Student: What are we starting from? The target is a tRNA-specific adenosine deaminase from Tissierellales: MDEHFMKEALKEAKYAYELLEVPVGAIIVYDGKIIGRGHNKVETLKNSLSHAEIIAIDEASKSMDAWRLIDSTMYVTLEPCAMCAGAIVNSRIKRLVIGSLDPKRGCAGSLINIVNHPSLNHRVEVETGILEKECTEILQNFFKELRKIKEINHSKSLDK

The starting design is a 70-residue minibinder: PDPLQRMVDADERAARANITDPEDRDTALGFLARARELAASDDPEDRAEARRQISYYRWFAMLVHMGISY

Computed backbone of the complex, before any changes:
């Protein structure tokens, strides 16, 4: 069930939140089993490629001993950016399930369509809005957390 | 010219130009002020923390751009 697997992607997003990363989580499912997991680690690993989707694809490829993830479904809490949309296409993922849309940067249809563009050699089936409220709320909570960090920094500056 | 201080200067100009809500702008500028303070140090750990503060600013600015609020 899509909601069950999106809850697993949300668990990954919560791990990113605890690392003070933008809380995006992703999982990849094949034959009803999770074969890859990832969460945002850009600051943690100091690597601009360390998005939830890329990490999940890397793990899934190792699990399957293959670079093609044919008949797999990715669940992601936030609409993929251009980099991740390209990676999803290149890995031959069949279906992409998205929690929260990104109107400004999303490349599964919001800003631009990469994942199922008709001119590409592979087109991904897209479903949106699964646990959308929960996927949006974790981003909102992260926004609040960043505001708290700013206030702590102000206190540290005054102690000097 | 220090690359970290140039990054902070550019990001500060962008924040003042693009973030219209005063509370959000103050929050964003707070990250950059901390980054500037840390960038004055030659200590690699302080300079790493300056880069983290710049990242916090950029995440915050992205969320403001997306319309995330409470």
């Amino acid at each position: 069930m899509d909601e069950h697997f999106m809850k697993e992607a949300l668990k990954e997003a919560k791990y990113a939140y605890e690392l003070l990363e933008v809380p995006v989580g992703a999982i990849i499912v094949y034959d009803g089993k999770i074969i890859g997991r990832g969460h945002n680690k850009v600051e943690t690993l100091k690597n601009s490629l360390s998005h939830a989707e890329i990490i999940a694809i890397d793990e899934a490829s190792k699990s399957m001993d293959a670079w093609r993830l044919i008949d797999s479904t990715m669940y992601v809490t936030l609409e993929p950016c251009a980099m991740c949309a390209g990676a999803i296409v290149n890995s031959r993922i069949k279906r992409l399930v998205i929690g929260s849309l990104d109107p400004k940067r999303g490349c599964a249809g919001s800003l631009i369509n990469i994942v199922n563009h008709p001119s590409l050699n592979h087109r991904v089936e897209v479903e949106t809005g699964i646990l959308e409220k929960e996927c949006t709320e974790i981003l909102q909570n992260f926004f609040k957390e960043l505001r708290k960090i700013k206030e702590i920094n102000h206190s540290k500056s005054l102690d000097k | 010219p220090d690359p970290l201080q140039r990054m902070v200067d550019a990001d500060e100009r962008a924040a003042r130009a693009n973030i219209t809500d005063p509370e959000d702008r103050d929050t964003a500028l707070g990250f950059l002020a901390r980054a500037r303070e840390l960038a004055a140090s030659d200590d690699p750990e302080d300079r790493a923390e300056a880069r983290r503060q710049i990242s916090y600013y950029r995440w915050f600015a992205m969320l403001v751009h997306m319309g995330i609020s409470y």

Tutor: The binder docks through two helices and its tail. Helix 2 sets acidic side chains against target R147 and K150. Helix 3 covers a hydrophobic surface including target L20, V22, F142, F143 and L146, and the tail lies along target L139 to K144. All structures and binding effects here are computed predictions, not measurements.

Student: Round 1 is I68R. Binder I68, in the tail, rests on target L139 and Q140. What happens?

Tutor: It is predicted to impair binding relative to the reference, our best design so far. No reliable pose emerges; a charge probably suits the surface around L139 poorly.

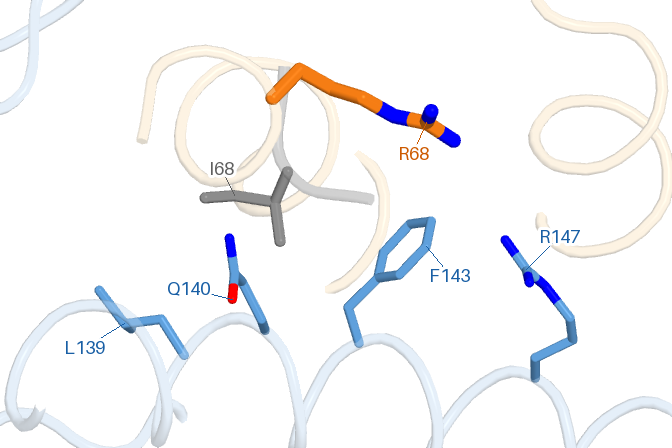
I68R near target L139, Q140, F143 and R147, with the old side chain gray, the new one orange and target residues blue. In every panel, a dashed line is a polar contact in that particular model; the discussion ignores those that don't recur across predictions.

Student: What about H65E, where the helix 3 histidine leans on target K104?

Tutor: That is predicted to be neutral, so the reference stays. Glutamate keeps the contact and adds a backbone hydrogen bond to K104, without evident benefit.

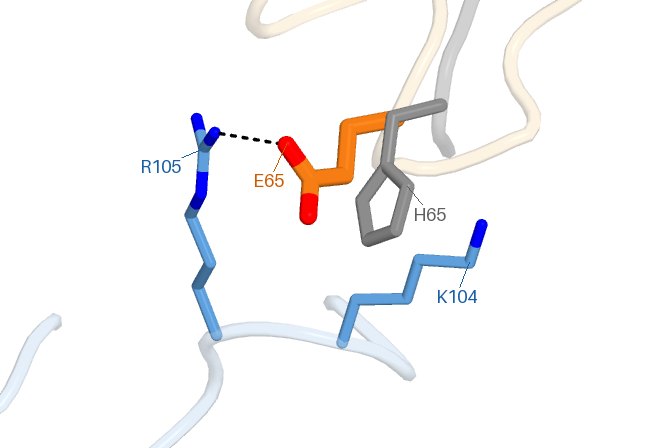
H65E beside target K104 and R105.

Student: D26L replaces a helix 2 aspartate that forms a salt bridge with target K150.

Tutor: The change is predicted to be deleterious, and the binder's placement becomes uncertain. Leucine cannot pair with lysine's charge, which is the likely cost.

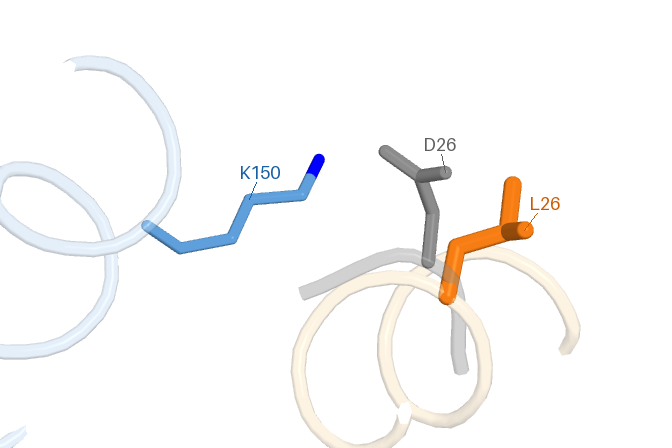
D26L beside target K150.

Student: And L63V? This helix 3 leucine sits against target F142 and F143.

Tutor: It is predicted to impair binding, with no dependable pose. Valine is shorter and less suited to helices, so it may fail to reach both rings.

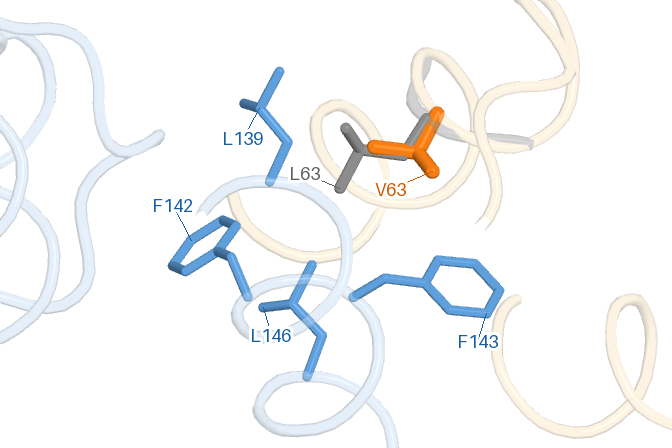
L63V laid onto the earlier design's pose, with target L139, F142, F143 and L146.

Student: R52I alters a helix 3 arginine that only grazes target E43.

Tutor: This is predicted to be deleterious, leaving the docking unresolved. So slight a contact doesn't explain the result.

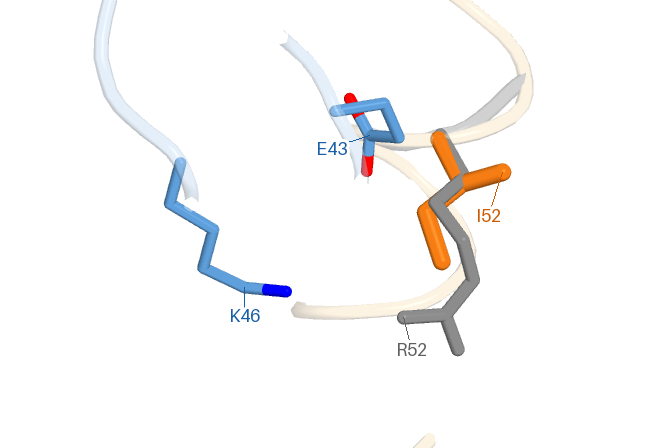
R52I laid onto the earlier design's pose, with target E43 and K46.

Student: In helix 2, T27 hydrogen-bonds to target R147 and lies against both R147 and K150. How does T27E fare?

Tutor: It is predicted to impair binding, and gives no trustworthy pose. An acid looks attractive between two basic residues, but glutamate may be too long to replace threonine's close hydrogen bond.

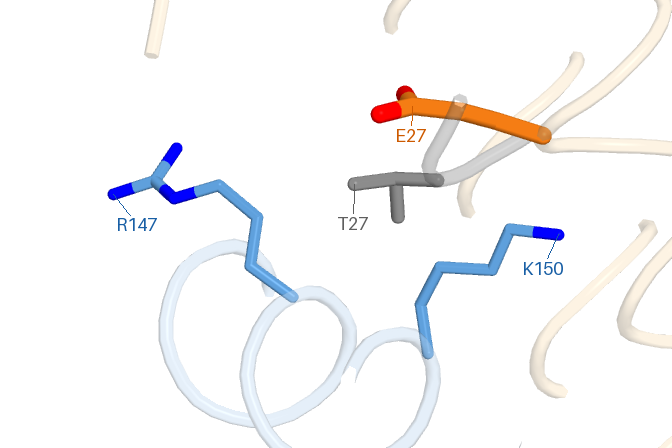
T27E with target R147 and K150.

Student: Round 7 is Y70G, at the binder's terminal tyrosine, which contacts target F143 and K144.

Tutor: It is predicted to improve binding greatly and becomes the reference. Glycine hardly brushes those residues, suggesting that the bulky ring was a hindrance despite its contacts.

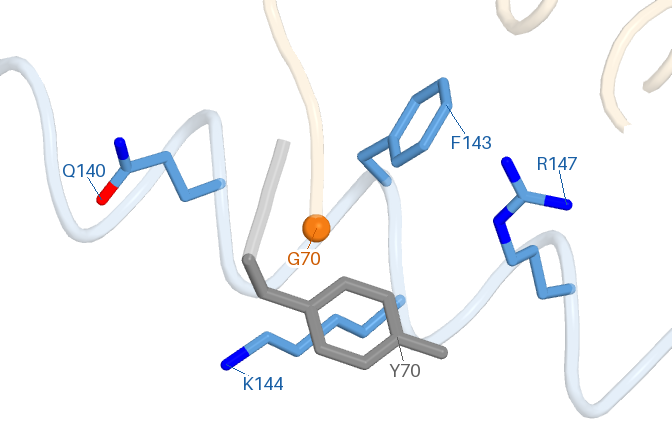
Y70G with target Q140, F143, K144 and R147.

Student: Y56F removes the hydroxyl from a helix 3 tyrosine nestled among target L20, L146 and I149.

Tutor: The change is predicted to be beneficial and is carried forward with G70. Phenylalanine keeps the same partners, all hydrophobic, and they probably suit a ring with no polar group to bury.

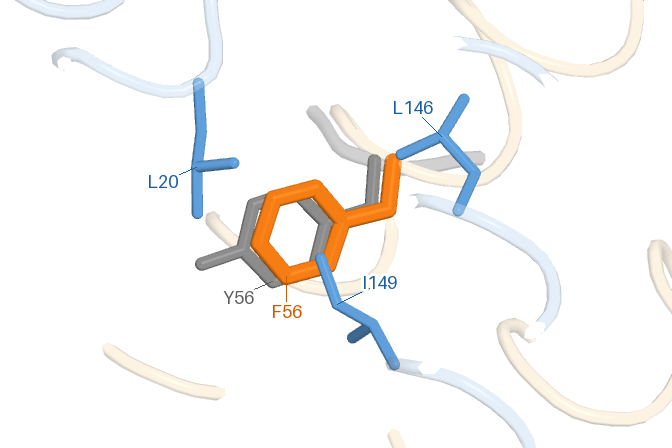
Y56F among target L20, L146 and I149.

Student: What does G70D do, given that the glycine only skims target F143 and K144?

Tutor: It is predicted to improve binding, so the reference now carries F56 and D70. Aspartate lies against target F143, K144 and R147 and forms a salt bridge with R147, while binder E23 gains a backbone hydrogen bond to that arginine. Charge pairing plausibly explains the gain.

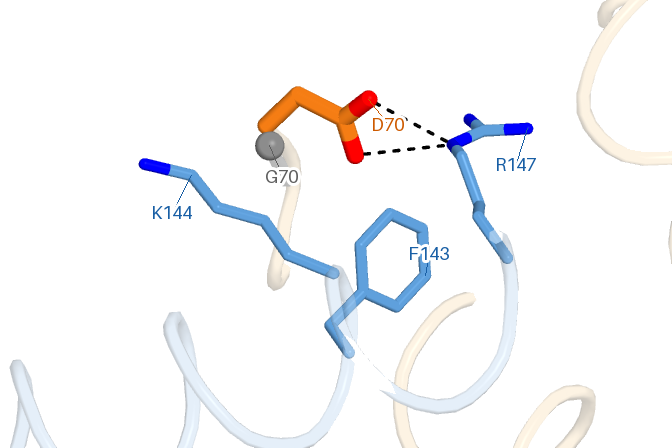
G70D with target F143, K144 and R147.

Student: Binder I68 now touches target L139, Q140 and F143. What about I68K?

Tutor: It is predicted to be strongly deleterious. Lysine finds no lasting contact. Binder M66 picks up contacts with target L139 and Q140, but binder E23 loses its packing and backbone hydrogen bond with target R147, and binder E37 its hydrogen bond to target S157. As with arginine, a hydrophobic anchor seems to be lost.

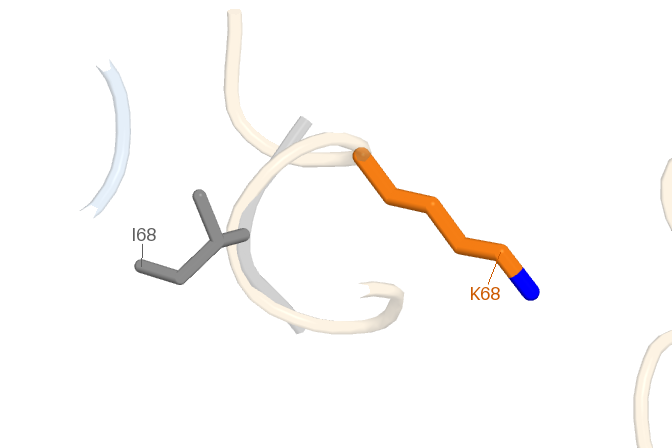
I68K, with the old binder laid onto the new pose and no target residue close enough to draw.

Student: D70N puts an amide in place of the acid that meets target F143 and K144 and pairs with R147.

Tutor: That is predicted to impair binding. Asparagine only grazes F143, and both the salt bridge and binder E23's backbone hydrogen bond disappear. Since the two side chains are similar in size, the charge probably matters.

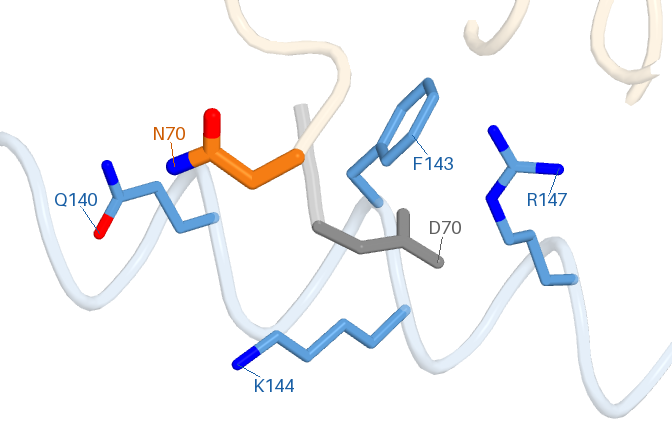
D70N with target Q140, F143, K144 and R147.

Student: Binder D24, in helix 2, also forms a salt bridge with target R147. What follows from D24M?

Tutor: It is predicted to impair binding severely, and no convincing pose remains. The neighboring acids apparently cannot cover for this one.

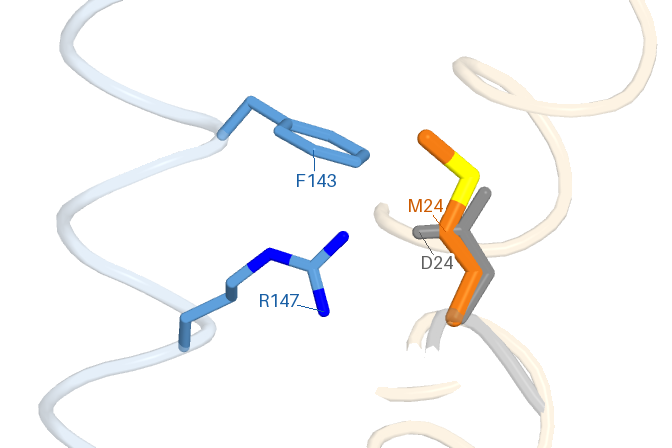
D24M laid onto the earlier design's pose, with target F143 and R147.

Student: F60Q changes a helix 3 ring that presses on target F143, L146 and R147.

Tutor: The change is predicted to be highly deleterious, with the docking left uncertain. A polar, flexible glutamine is presumably a poor substitute for a broad ring on this hydrophobic patch.

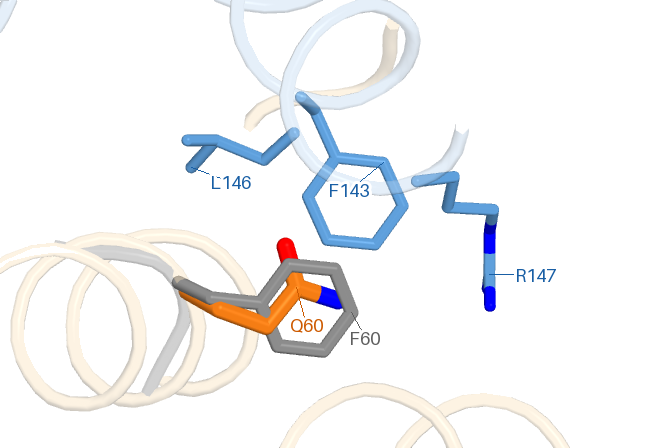
F60Q laid onto the earlier design's pose, with target F143, L146 and R147.

Student: And T27I, at the threonine that touches target K150 and hydrogen-bonds to R147?

Tutor: It is predicted to impair binding sharply. Isoleucine still touches both but lacks the hydrogen bond. Binder E23 and F60 stop packing against R147, and E23 loses its backbone bond there. Together with T27E, this suggests that the small hydroxyl side chain helps position the arginine.

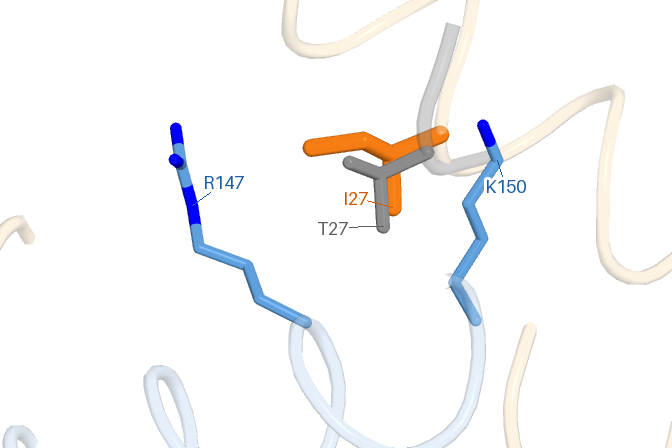
T27I with target R147 and K150.

Student: Round 15 is R52W. In the reference, this arginine lightly brushes target L20 and E43.

Tutor: It is predicted to be strongly deleterious, without a reliable pose. Both hydrophobic replacements fare worse, so arginine's charge or polarity may matter, though the contacts don't show why.

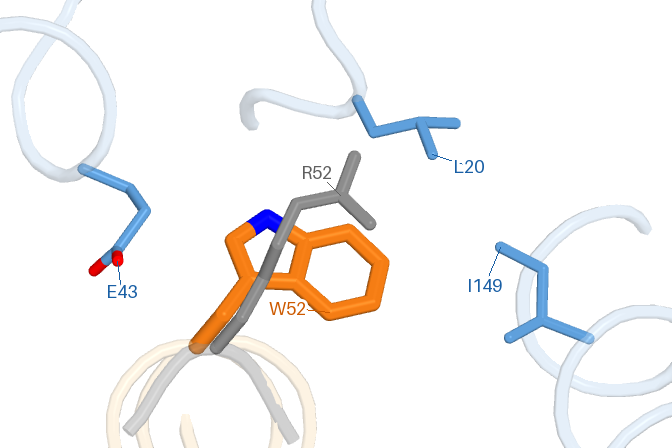
R52W laid onto the earlier design's pose, with target L20, E43 and I149.

Student: M66G removes a helix 3 side chain that reaches target loop residues L78 and D102.

Tutor: This is predicted to impair binding greatly, and the binder has no clear placement. Glycine offers nothing to pack with and may also loosen the helix end.

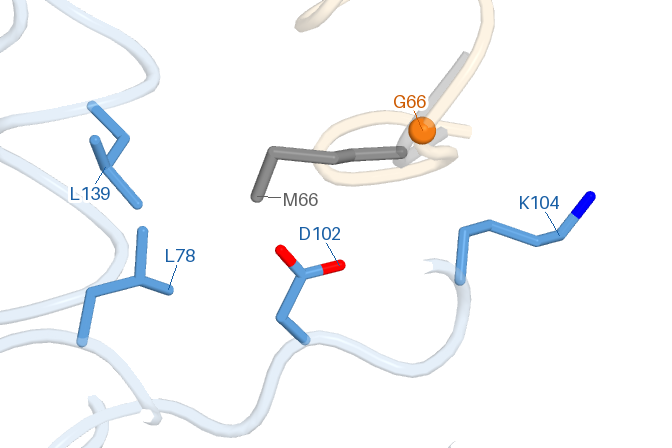
M66G laid onto the earlier design's pose, with target L78, D102, K104 and L139.

Student: What of W59Q? That helix 3 tryptophan lies against target V22, V42 and F142.

Tutor: It is predicted to be beneficial and joins the reference. Glutamine keeps V22 and F142, trades V42 for target E43, and hydrogen-bonds to the backbone of target L20. This partly polar site seems to suit a slimmer side chain that can bond to the loop.

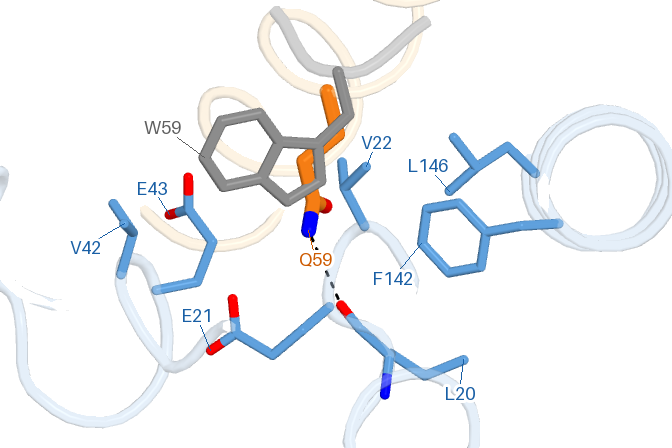
W59Q with target L20, E21, V22, V42, E43, F142 and L146.

Student: Binder H65 now contacts target K104 and R105. How does H65D compare?

Tutor: It is predicted to be neutral, so histidine stays. Aspartate touches K104 and forms a salt bridge with R105, perhaps only repaying the cost of shedding water from the charges. Glutamate made little difference here too.

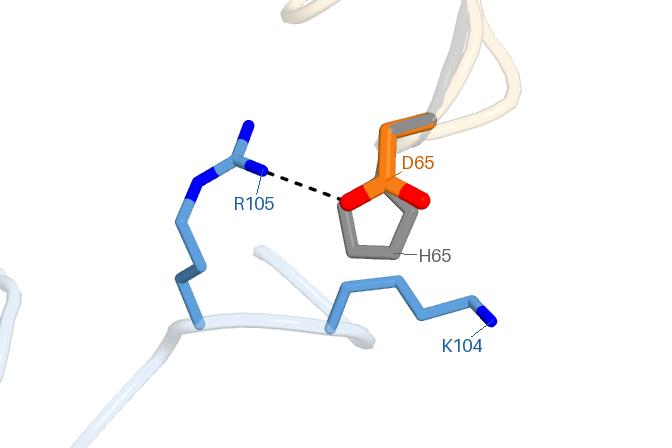
H65D beside target K104 and R105.

Student: E23Q alters a helix 2 glutamate that meets target R147 through packing, a backbone hydrogen bond and a salt bridge.

Tutor: Binding is predicted to be essentially unchanged, and the change isn't kept. Glutamine retains everything but the salt bridge, so this particular charge appears dispensable.

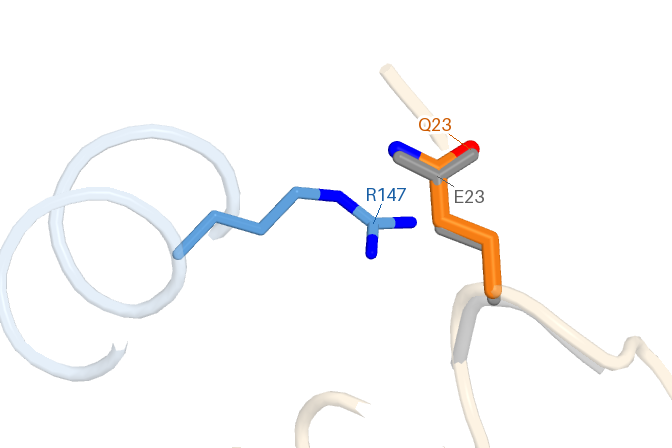
E23Q beside target R147.

Student: Which design ranks best overall?

Tutor: Y56F+W59Q+Y70D, which has a confidently modelled interface and is predicted to bind far better than the start: PDPLQRMVDADERAARANITDPEDRDTALGFLARARELAASDDPEDRAEARRQISFYRQFAMLVHMGISD

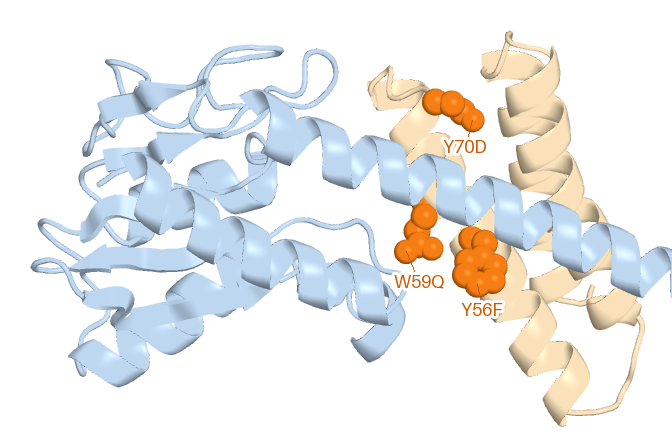
The final complex, with the target pale blue, the binder pale orange and the side chains that differ from the start as orange spheres.

Student: So what does this target want from a binder?

Tutor: The predictions favor hydrophobic side chains along the target helix from L139 to I149, supplied by binder F56, F60, L63 and I68, with M66 reaching the nearby loops. At binder position 59, they prefer a hydrogen-bonding glutamine to tryptophan. Around target R147 and K150, they favor aspartates at binder positions 24, 26 and 70 and threonine at 27. Charge matters less at binder positions 23 and 65.

They argue against shrinking binder L63 or M66, making F60 polar, removing those aspartates' charges, or swapping T27 for a longer acid or a nonpolar residue. They also disfavor a positive charge at binder position 68, a bulky ring at 70, and a hydrophobic replacement for R52.